Interviewer: What is the target here, and which part of it does the binder sit on?

Designer: It is an HTH hxlR-type domain-containing protein from Bacteria; domains of this family are DNA-binding modules found in transcription regulators. The site is a largely greasy surface built from several helices, plus the loop residues at the very start of the chain.

Interviewer: Here are the two chains we start from.
Target: MLIITMLGDGPRRFNELKRMVNGVSQRMLTLSLRGLERDGLITRTVTPSTPPRVDYELTELGRSLLGTVSALSAWALENQGEIQKARTAFDASVQ
Starting binder, an 82-residue minibinder: SFREGLSQLSPEEYLVVERFLAKMLRKLAESAKVSSPEEKRRIMREMSKIYRRYVSKYGENSPKLRSVLSIVSAFFESKANQ

Predicted complex (target, then binder):
Amino acid sequence: MLIITMLGDGPRRFNELKRMVNGVSQRMLTLSLRGLERDGLITRTVTPSTPPRVDYELTELGRSLLGTVSALSAWALENQGEIQKARTAFDASVQ
Amino acid sequence: SFREGLSQLSPEEYLVVERFLAKMLRKLAESAKVSSPEEKRRIMREMSKIYRRYVSKYGENSPKLRSVLSIVSAFFESKANQ
């Protein structure tokens, strides 16, 4: 499951995301979250408290990526037959 | 299928694909804001560079990941040409 999907229902803390991803190291999750933040897909909000609370949340651009993934899946499904036909023809021609 | 390809990736490979999707989405948004064919071609070259970088860094030892990256790249290039 994509991080952007996990944030679909609202902000989440790092430890919530880590439990949801399951099988990803803390280092890999941190690098991915930093990259998504740098690319403008999520924001990181620090609430001053004891201890400080850190939340991750989708931006508007981040929400649009959910729609793009759906369109990509539909496109791939719609074109699966033509892609396979082209691959079969290509493989036959190189033999 | 593409959804089956995604489900067969490791959790770390999933994150790689997500980061790639993010970068390609940004390039598509940039392409939508320019009308010059020269600017659109520049953005297309940048998308190709991102794709090659990801394949080189992550795809050498993972044919499944390389296949997913290729499908994603083709999709975004198709949309950028519209």
């Amino acid at each position: 499951m994509l991080i952007i999907t996990m944030l679909g229902d609202g902000p989440r803390r790092f430890n919530e995301l880590k439990r949801m991803v399951n099988g990803v190291s803390q280092r890999m999750l941190t690098l991915s979250l930093r990259g998504l933040e740098r690319d403008g897909l999520i924001t990181r909000t620090v609430t001053p408290s004891t201890p400080p609370r850190v939340d991750y949340e989708l931006t508007e651009l981040g929400r649009s990526l959910l729609g793009t993934v759906s369109a990509l899946s539909a496109w791939a499904l719609e074109n699966q037959g033509e892609i396979q036909k082209a691959r079969t023809a290509f493989d036959a021609s190189v033999q | 299928s593409f959804r089956e390809g995604l489900s067969q990736l490791s959790p770390e490979e999933y994150l790689v694909v997500e980061r790639f999707l993010a970068k390609m989405l940004r390039k598509l948004a940039e392409s939508a804001k320019v009308s010059s064919p020269e600017e659109k071609r520049r953005i297309m070259r940048e998308m190709s560079k991102i794709y090659r970088r990801y394949v080189s860094k992550y795809g050498e030892n993972s044919p499944k990941l390389r296949s997913v990256l290729s499908i994603v790249s083709a999709f975004f290039e198709s949309k950028a040409n519209q």
How does that binder hold on?

Designer: Mostly through its second helix. There, L15 sits against the target's I3, V24 and S32, L25 against the target's L61 and L65, and E18 makes a side-chain hydrogen bond to the backbone of the target's I3 and I4. K23 and R26 form salt bridges with the target's D39. The binder's last helix adds F75 and F76. Bear in mind that the structures and the binding effects we discuss are all computed, and nothing has been measured.

Interviewer: Then the first trial, a double mutation in helix 2. Predict the consequence of L15R plus L21I for target engagement.

Designer: L15 fills a greasy spot by the target's I3 and V24, while L21 only grazes the target's L65, V69 and L72. The prediction is weaker engagement, so the baseline stays. The model settles on no reliable placement, which leaves no new contacts to read. A charged arginine among greasy residues is the likelier problem, since L21I is a mild swap, but the pair was not separated.

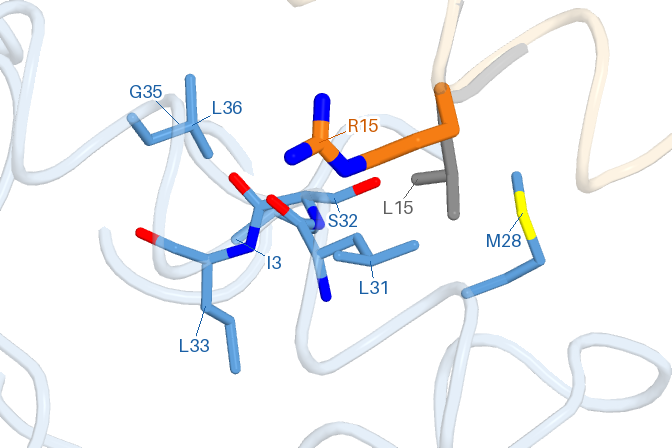
L15R laid onto the earlier design's pose, with the old side chain in gray, the new one in orange and the target's I3, M28, L31, S32, L33, G35 and L36 in blue. Dashes in these pictures mark polar contacts in a single prediction; a bond that most other predictions lack is treated as absent in the text.

Interviewer: What happens to binding if we go with A22K?

Designer: A22 is a small helix 2 residue resting against the target's L41. With lysine there, binding is predicted to get weaker, and the baseline is unchanged. Again the pose is not trustworthy. Perhaps a long, charged side chain suits neither the space nor the greasy neighbor.

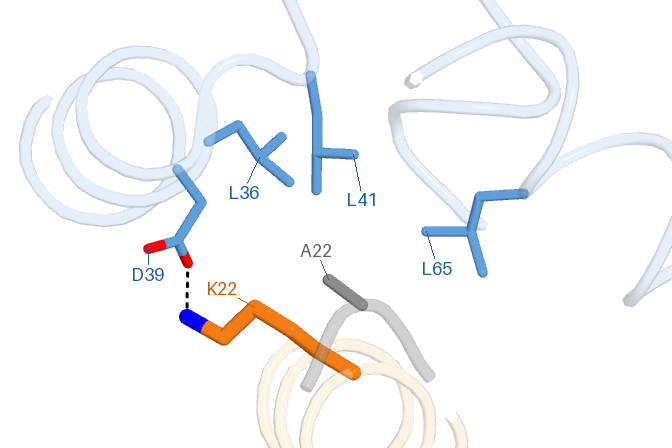
A22K, shown with the target's L36, D39, L41 and L65.

Interviewer: Would you expect E12L together with L21T to help this binder engage the target?

Designer: E12, near the start of helix 2, lies against the target's M28, and L21 has those same light contacts with L65, V69 and L72. No, the pair is predicted to hinder engagement badly, and we keep the baseline. No dependable pose comes out. Leucine facing methionine looks reasonable on paper, so the polar threonine at 21 is a suspect, though this trial cannot prove it.

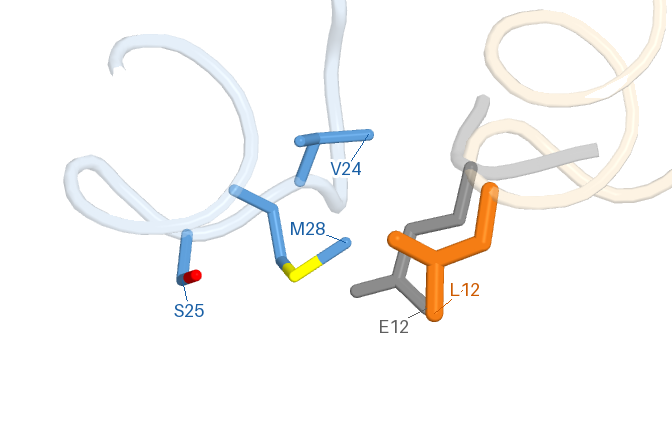
E12L, shown with the target's V24, S25 and M28.

Interviewer: I hope you don't mind my asking, but does F75I reduce how well the binder holds onto the target?

Designer: F75 is in helix 4, where its ring lies on the target's A71, L72 and W75. Yes, the predicted hold is reduced, and by a large margin, so F75 remains in the baseline. The model offers no pose we can rely on. Isoleucine is still greasy, which suggests that the size and aromatic face of phenylalanine matter beside that tryptophan.

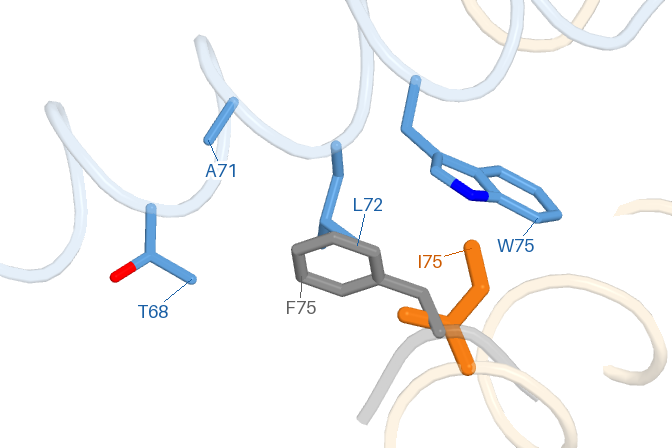
F75I, shown with the target's T68, A71, L72 and W75.

Interviewer: With respect to the target, is the L15Y plus F76R variant predicted to be an improvement on the baseline?

Designer: L15 is the residue against the target's I3, V24 and S32; F76, in helix 4, covers the target's T68. No, it is predicted to be a step backward, and the baseline holds. The placement is too uncertain to give contacts. Tyrosine is bulkier and more polar than leucine, and arginine swaps a ring for a charge; either could hurt, and we can't say which does.

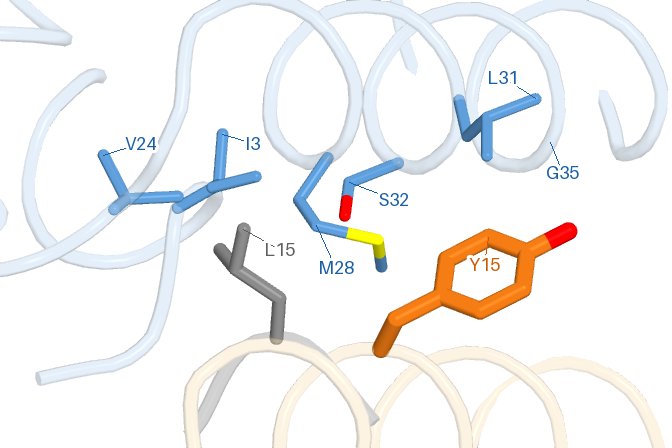
L15Y, shown with the target's I3, V24, M28, L31, S32 and G35.

Interviewer: Imagine a version that differs from the baseline only by Y14F and R26D. How would its affinity compare?

Designer: Y14 touches the target's M1 and L2 at the start of the chain, and R26 has its salt bridge with the target's D39. The predicted affinity is lower than the baseline's, so neither mutation is carried forward. There is no firm pose. R26D sets a negative charge near another negative charge, which is a plausible cause, but the two changes came together.

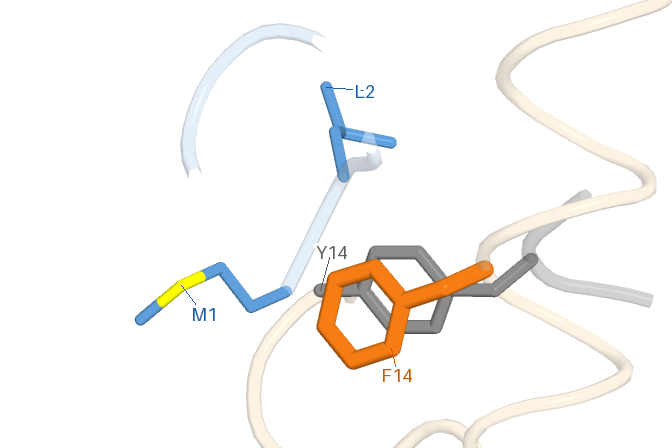
Y14F from the double mutant, shown with the target's M1 and L2.

Interviewer: Next, R19E with I71E. Predict the consequence for target engagement.

Designer: R19 in helix 2 leans on the target's S32, and I71 in helix 4 lightly meets the target's L72 and W75. Engagement is probably weaker, by prediction, and the baseline stands. The model can't place this variant with confidence. Putting a negative charge at 71, near greasy residues, is an easy suspect, yet R19E may share the blame.

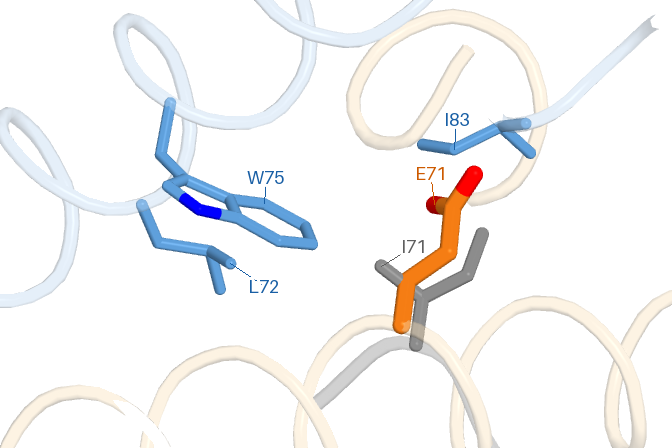
I71E, shown with the target's L72, W75 and I83.

Interviewer: What happens to binding if we go with E12K and S67G?

Designer: E12 rests on the target's M28, and S67 in helix 4 comes only lightly near the target's R87. Nothing much, according to the prediction: binding is roughly unchanged, and the baseline is kept. K12 still lies on M28 and G67 still sits lightly by R87. The binder's P11 picks up the target's N22, while R19 loses S32 and K23 loses its salt bridge with D39. Those small gains and losses may simply cancel.

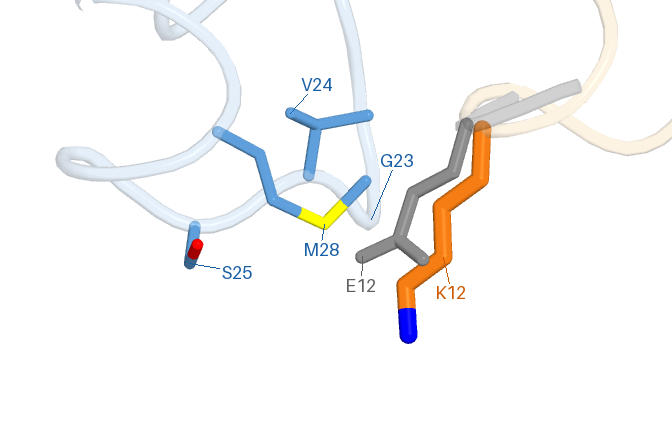
E12K, shown with the target's G23, V24, S25 and M28.

Interviewer: Would you expect S70W to help this binder engage the target?

Designer: S70 is in helix 4 and has no steady contact with the target. No, engagement seems unaffected in the prediction, and the baseline remains as it was. W70 makes no steady contact either, so a large ring gains nothing here unless it finds something to lie on.

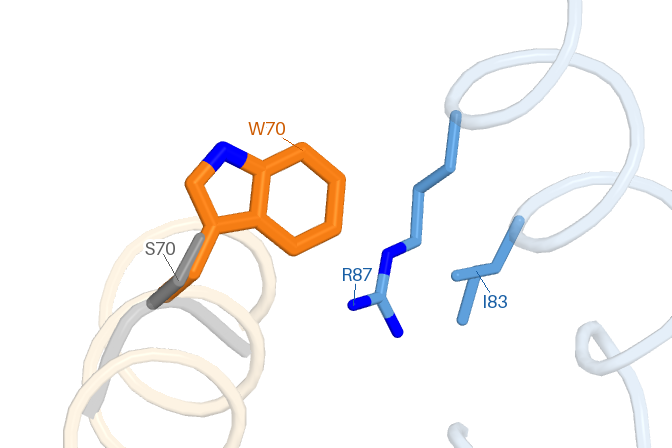
S70W, shown with the target's I83 and R87.

Interviewer: And S78M, does it reduce how well the binder holds onto the target?

Designer: S78, near the binder's end, also lacks a steady target contact. No, the predicted hold is about the same, so the baseline does not change. M78 does reach the target's W75, but one extra greasy contact near the chain's end apparently adds little.

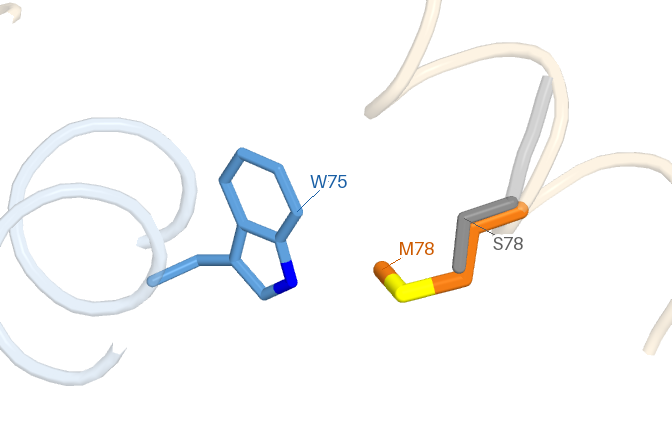
S78M, shown with the target's W75.

Interviewer: Now the hydrogen-bonding glutamate. Is the E18Y variant predicted to be an improvement on the baseline?

Designer: E18 sits mid-helix 2 against the target's L2, I3, I4 and L36, and its side chain hydrogen-bonds to the backbone of I3 and I4. No, the prediction is a large step backward, and E18 stays. No credible pose emerges. Tyrosine lacks the carboxylate and is much bulkier, so the likely cost is that hydrogen bonding, the fit, or both.

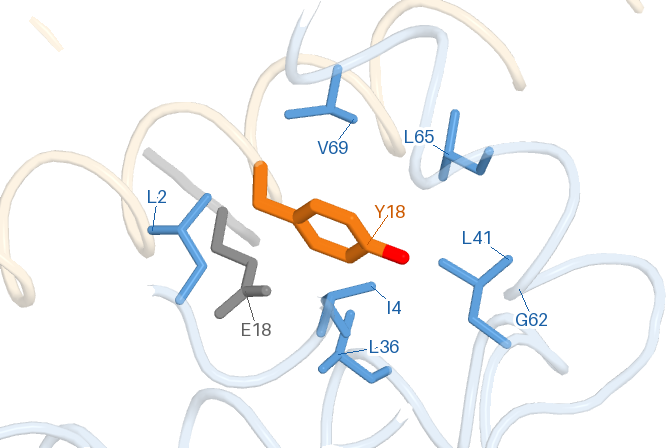
E18Y, shown with the target's L2, I4, L36, L41, G62, L65 and V69.

Interviewer: Imagine the baseline with only F76V changed. How would its affinity compare?

Designer: F76 covers the target's T68 from helix 4. The predicted affinity is lower, so the phenylalanine is retained. The model is unsure where this variant sits. Valine is greasy but small, and probably fills less of the space beside T68.

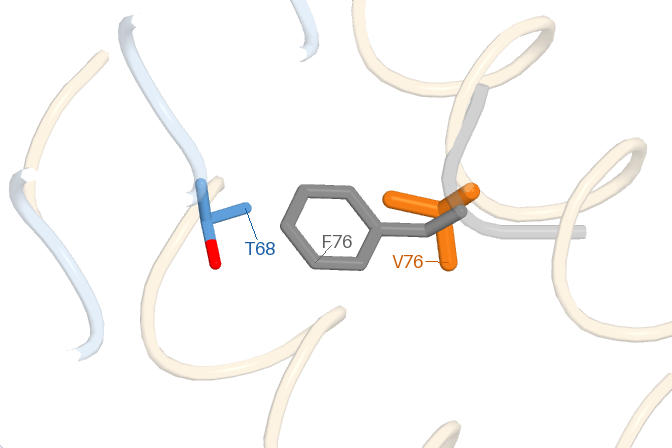
F76V, shown with the target's T68.

Interviewer: Y14F came up earlier with a partner. Predict the consequence of Y14F alone for target engagement.

Designer: Y14 touches the target's M1 and L2. Probably no change in engagement, says the prediction, and the baseline is kept. F14 holds on to M1 but loses L2; P11 gains the target's V24, while R19 loses S32 and K23 loses D39. The tyrosine's hydroxyl therefore seems to contribute little. It also makes R26D the stronger suspect in the earlier pair.

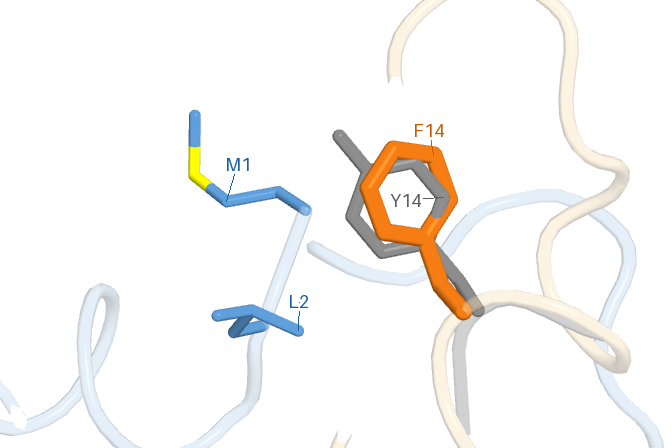
Y14F alone, shown with the target's M1 and L2.

Interviewer: S70W returns as well, this time alongside L25F. What happens to binding if we go with both?

Designer: L25, in helix 2, packs against the target's L61 and L65, and S70 still has no steady contact. Binding is predicted to improve, and this double mutant becomes the new baseline. F25 now spans the target's L41, L61, S64, L65 and T68, and W70 lies on I83, A86 and R87. L15 also gains M28, while A22 loses L41 and K23 loses D39. A larger ring covering more greasy surface is a sensible reading. S70W did nothing by itself, so L25F matters either directly or by letting W70 settle; L25F alone was not tried.

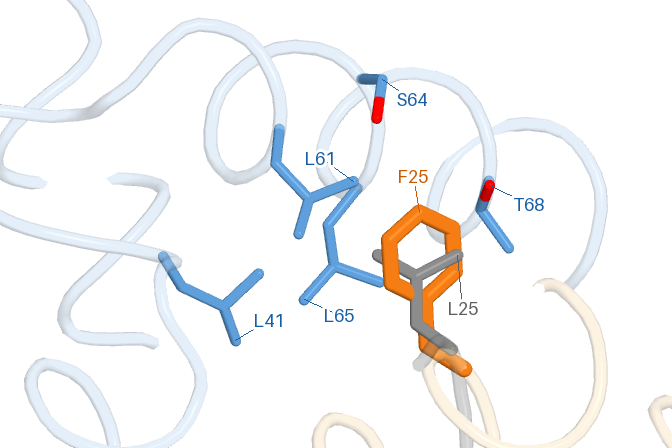
L25F, shown with the target's L41, L61, S64, L65 and T68.

Interviewer: From that new baseline, would you expect L15W with L21F to help the binder engage the target?

Designer: L15 now touches the target's I3, V24, M28 and S32, and L21 grazes L2, V69 and L72. No, the pair is predicted to hinder engagement severely, and the baseline stays with both leucines. There is no pose to trust. Both new side chains are much larger, so crowding is the probable trouble, without a way to divide it between them.

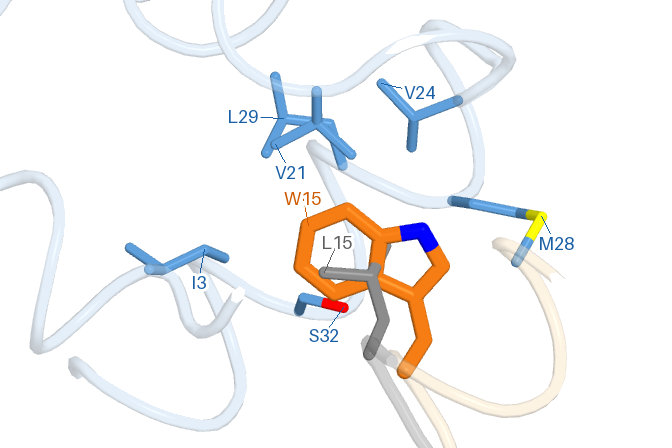
L15W, shown with the target's I3, V21, V24, M28, L29 and S32.

Interviewer: Does E12F combined with A29K reduce how well the binder holds onto the target?

Designer: E12 lies on the target's M28, and A29, further along helix 2, has no steady target contact. No, the predicted hold becomes much firmer, and both mutations join the baseline. F12 stays on M28, and K29 lightly touches the target's L61. Some contacts disappear: Y14 with L2, R26 with D39, and W70 with I83. An aromatic ring suits a methionine better than a charged glutamate does, which may explain part of the gain, but A29K was never tested apart, and the contact list alone doesn't account for so large a change.

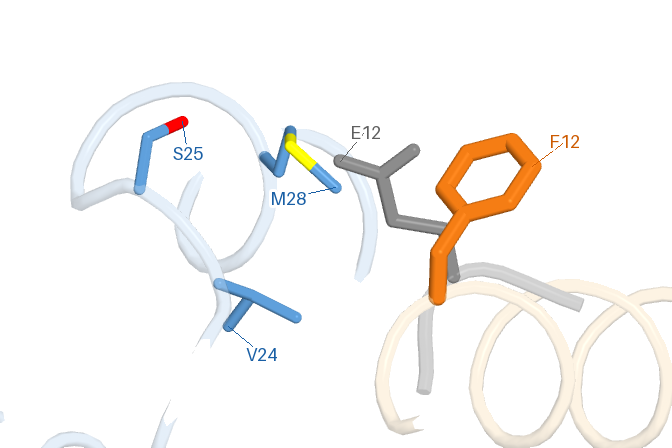
E12F, shown with the target's V24, S25 and M28.

Interviewer: Is the E18D plus I71F variant predicted to be an improvement on this latest baseline?

Designer: E18 still has its contacts with the target's L2, I3, I4 and L36 and its hydrogen bonding to the backbone of I3 and I4; I71 now packs on the target's I83. No, it is predicted to be a step backward, so the baseline is unchanged. D18 keeps the hydrogen bonding but loses its packing on I4 and L36. F71 adds A76 to I83, Y14 and V17 both reach L2, and R19 reaches G35. Aspartate's shorter side chain is a likely cause, as those gains don't make up the difference, though I71F could contribute.

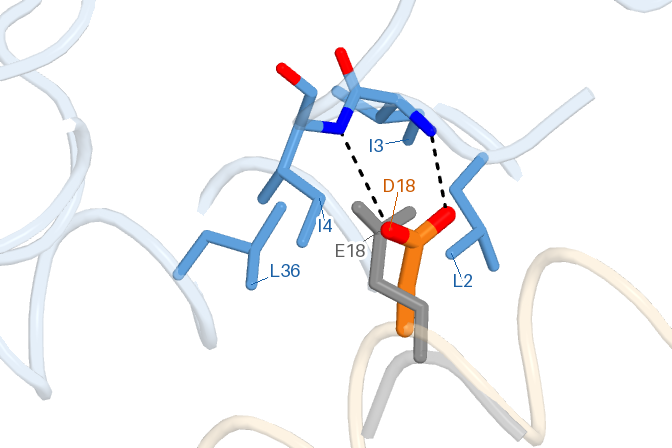
E18D, shown with the target's L2, I3, I4 and L36.

Interviewer: Imagine the baseline with only F76L changed. How would its affinity compare?

Designer: F76 packs on the target's T68. The predicted affinity is lower, and the phenylalanine stays once more. L76 only grazes T68. Elsewhere L21 gains L65, R26 regains D39 and K29 packs more fully on L61, yet none of that compensates. As with valine, the ring's size seems to be what's missing.

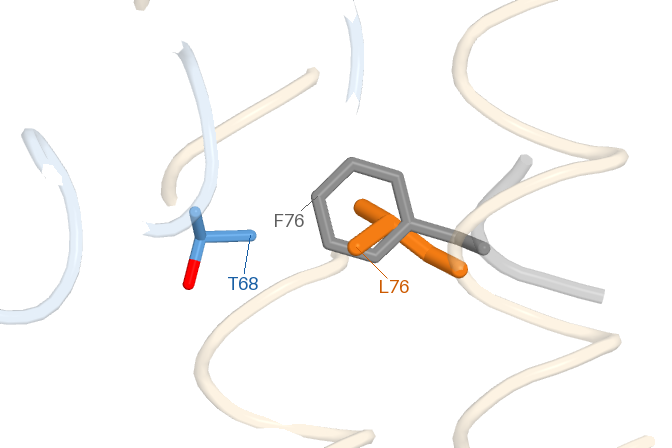
F76L, shown with the target's T68.

Interviewer: Back to position 14, with Y14Q. Predict the consequence for target engagement.

Designer: In this baseline Y14 touches only the target's M1. Engagement is probably stronger, by prediction, and Y14Q is carried forward. Q14's side chain hydrogen-bonds to the backbone of M1, and the binder's L6 now meets L2, while L15 loses M28. A polar amide able to pair with exposed backbone is a reasonable explanation.

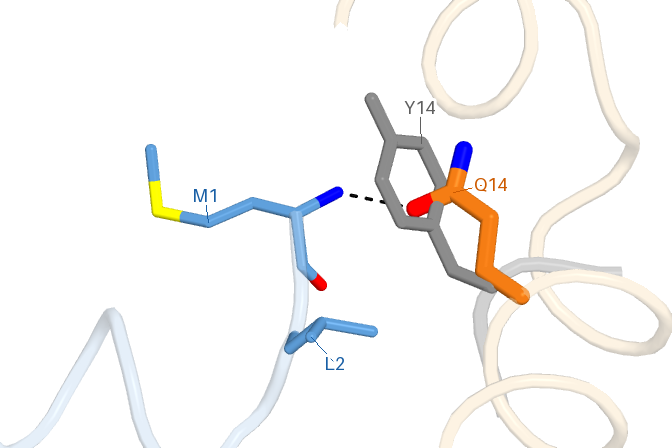
Y14Q, shown with the target's M1 and L2.

Interviewer: So which design stands as the overall best, and what does it contain?

Designer: The one from that last trial. It carries L25F, S70W, E12F, A29K and Y14Q, and is predicted to bind far better than the start, with a confidently modeled interface.
Final binder: SFREGLSQLSPFEQLVVERFLAKMFRKLKESAKVSSPEEKRRIMREMSKIYRRYVSKYGENSPKLRSVLWIVSAFFESKANQ

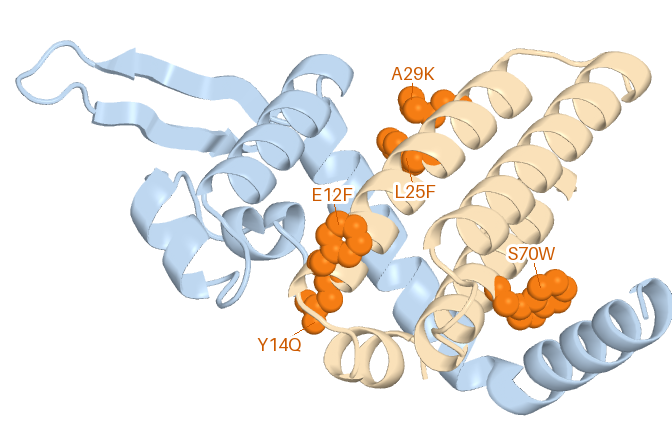
The whole final complex, with the target in pale blue, the binder in pale orange and the side chains that differ from the start as orange spheres.

Interviewer: What, then, does this target want from a binder?

Designer: The predictions favor a greasy helix 2 with a few well-placed polar groups. Position 15 wants leucine, against the target's I3, V24 and S32: every variant with arginine, tyrosine or tryptophan there fared worse, though always with a partner mutation. Position 18 wants glutamate, long enough to pack on I4 and L36 while hydrogen-bonding to the backbone of I3 and I4. Position 25 appears to favor phenylalanine over the target's L61, S64, L65 and T68, and position 12 an aromatic ring on M28, both with the doubt that their partners leave. At 14, a side chain that hydrogen-bonds to M1's backbone beats a plain ring.

In helix 4, keep phenylalanine at 75, by the target's L72 and W75, and at 76, by T68; smaller greasy replacements lose ground in the predictions. Tryptophan at 70 looks useful only once it can lie on the target's A86, R87 and F90, where the final model also gives it a side-chain hydrogen bond to I83's backbone.

As for what to avoid, the predictions speak against lysine at 22, beside L41, and caution against acidic residues at 26, near D39, and at 71, near the target's greasy helix. The salt bridges to D39 seem expendable: the final model has neither, and is still predicted to be the strongest.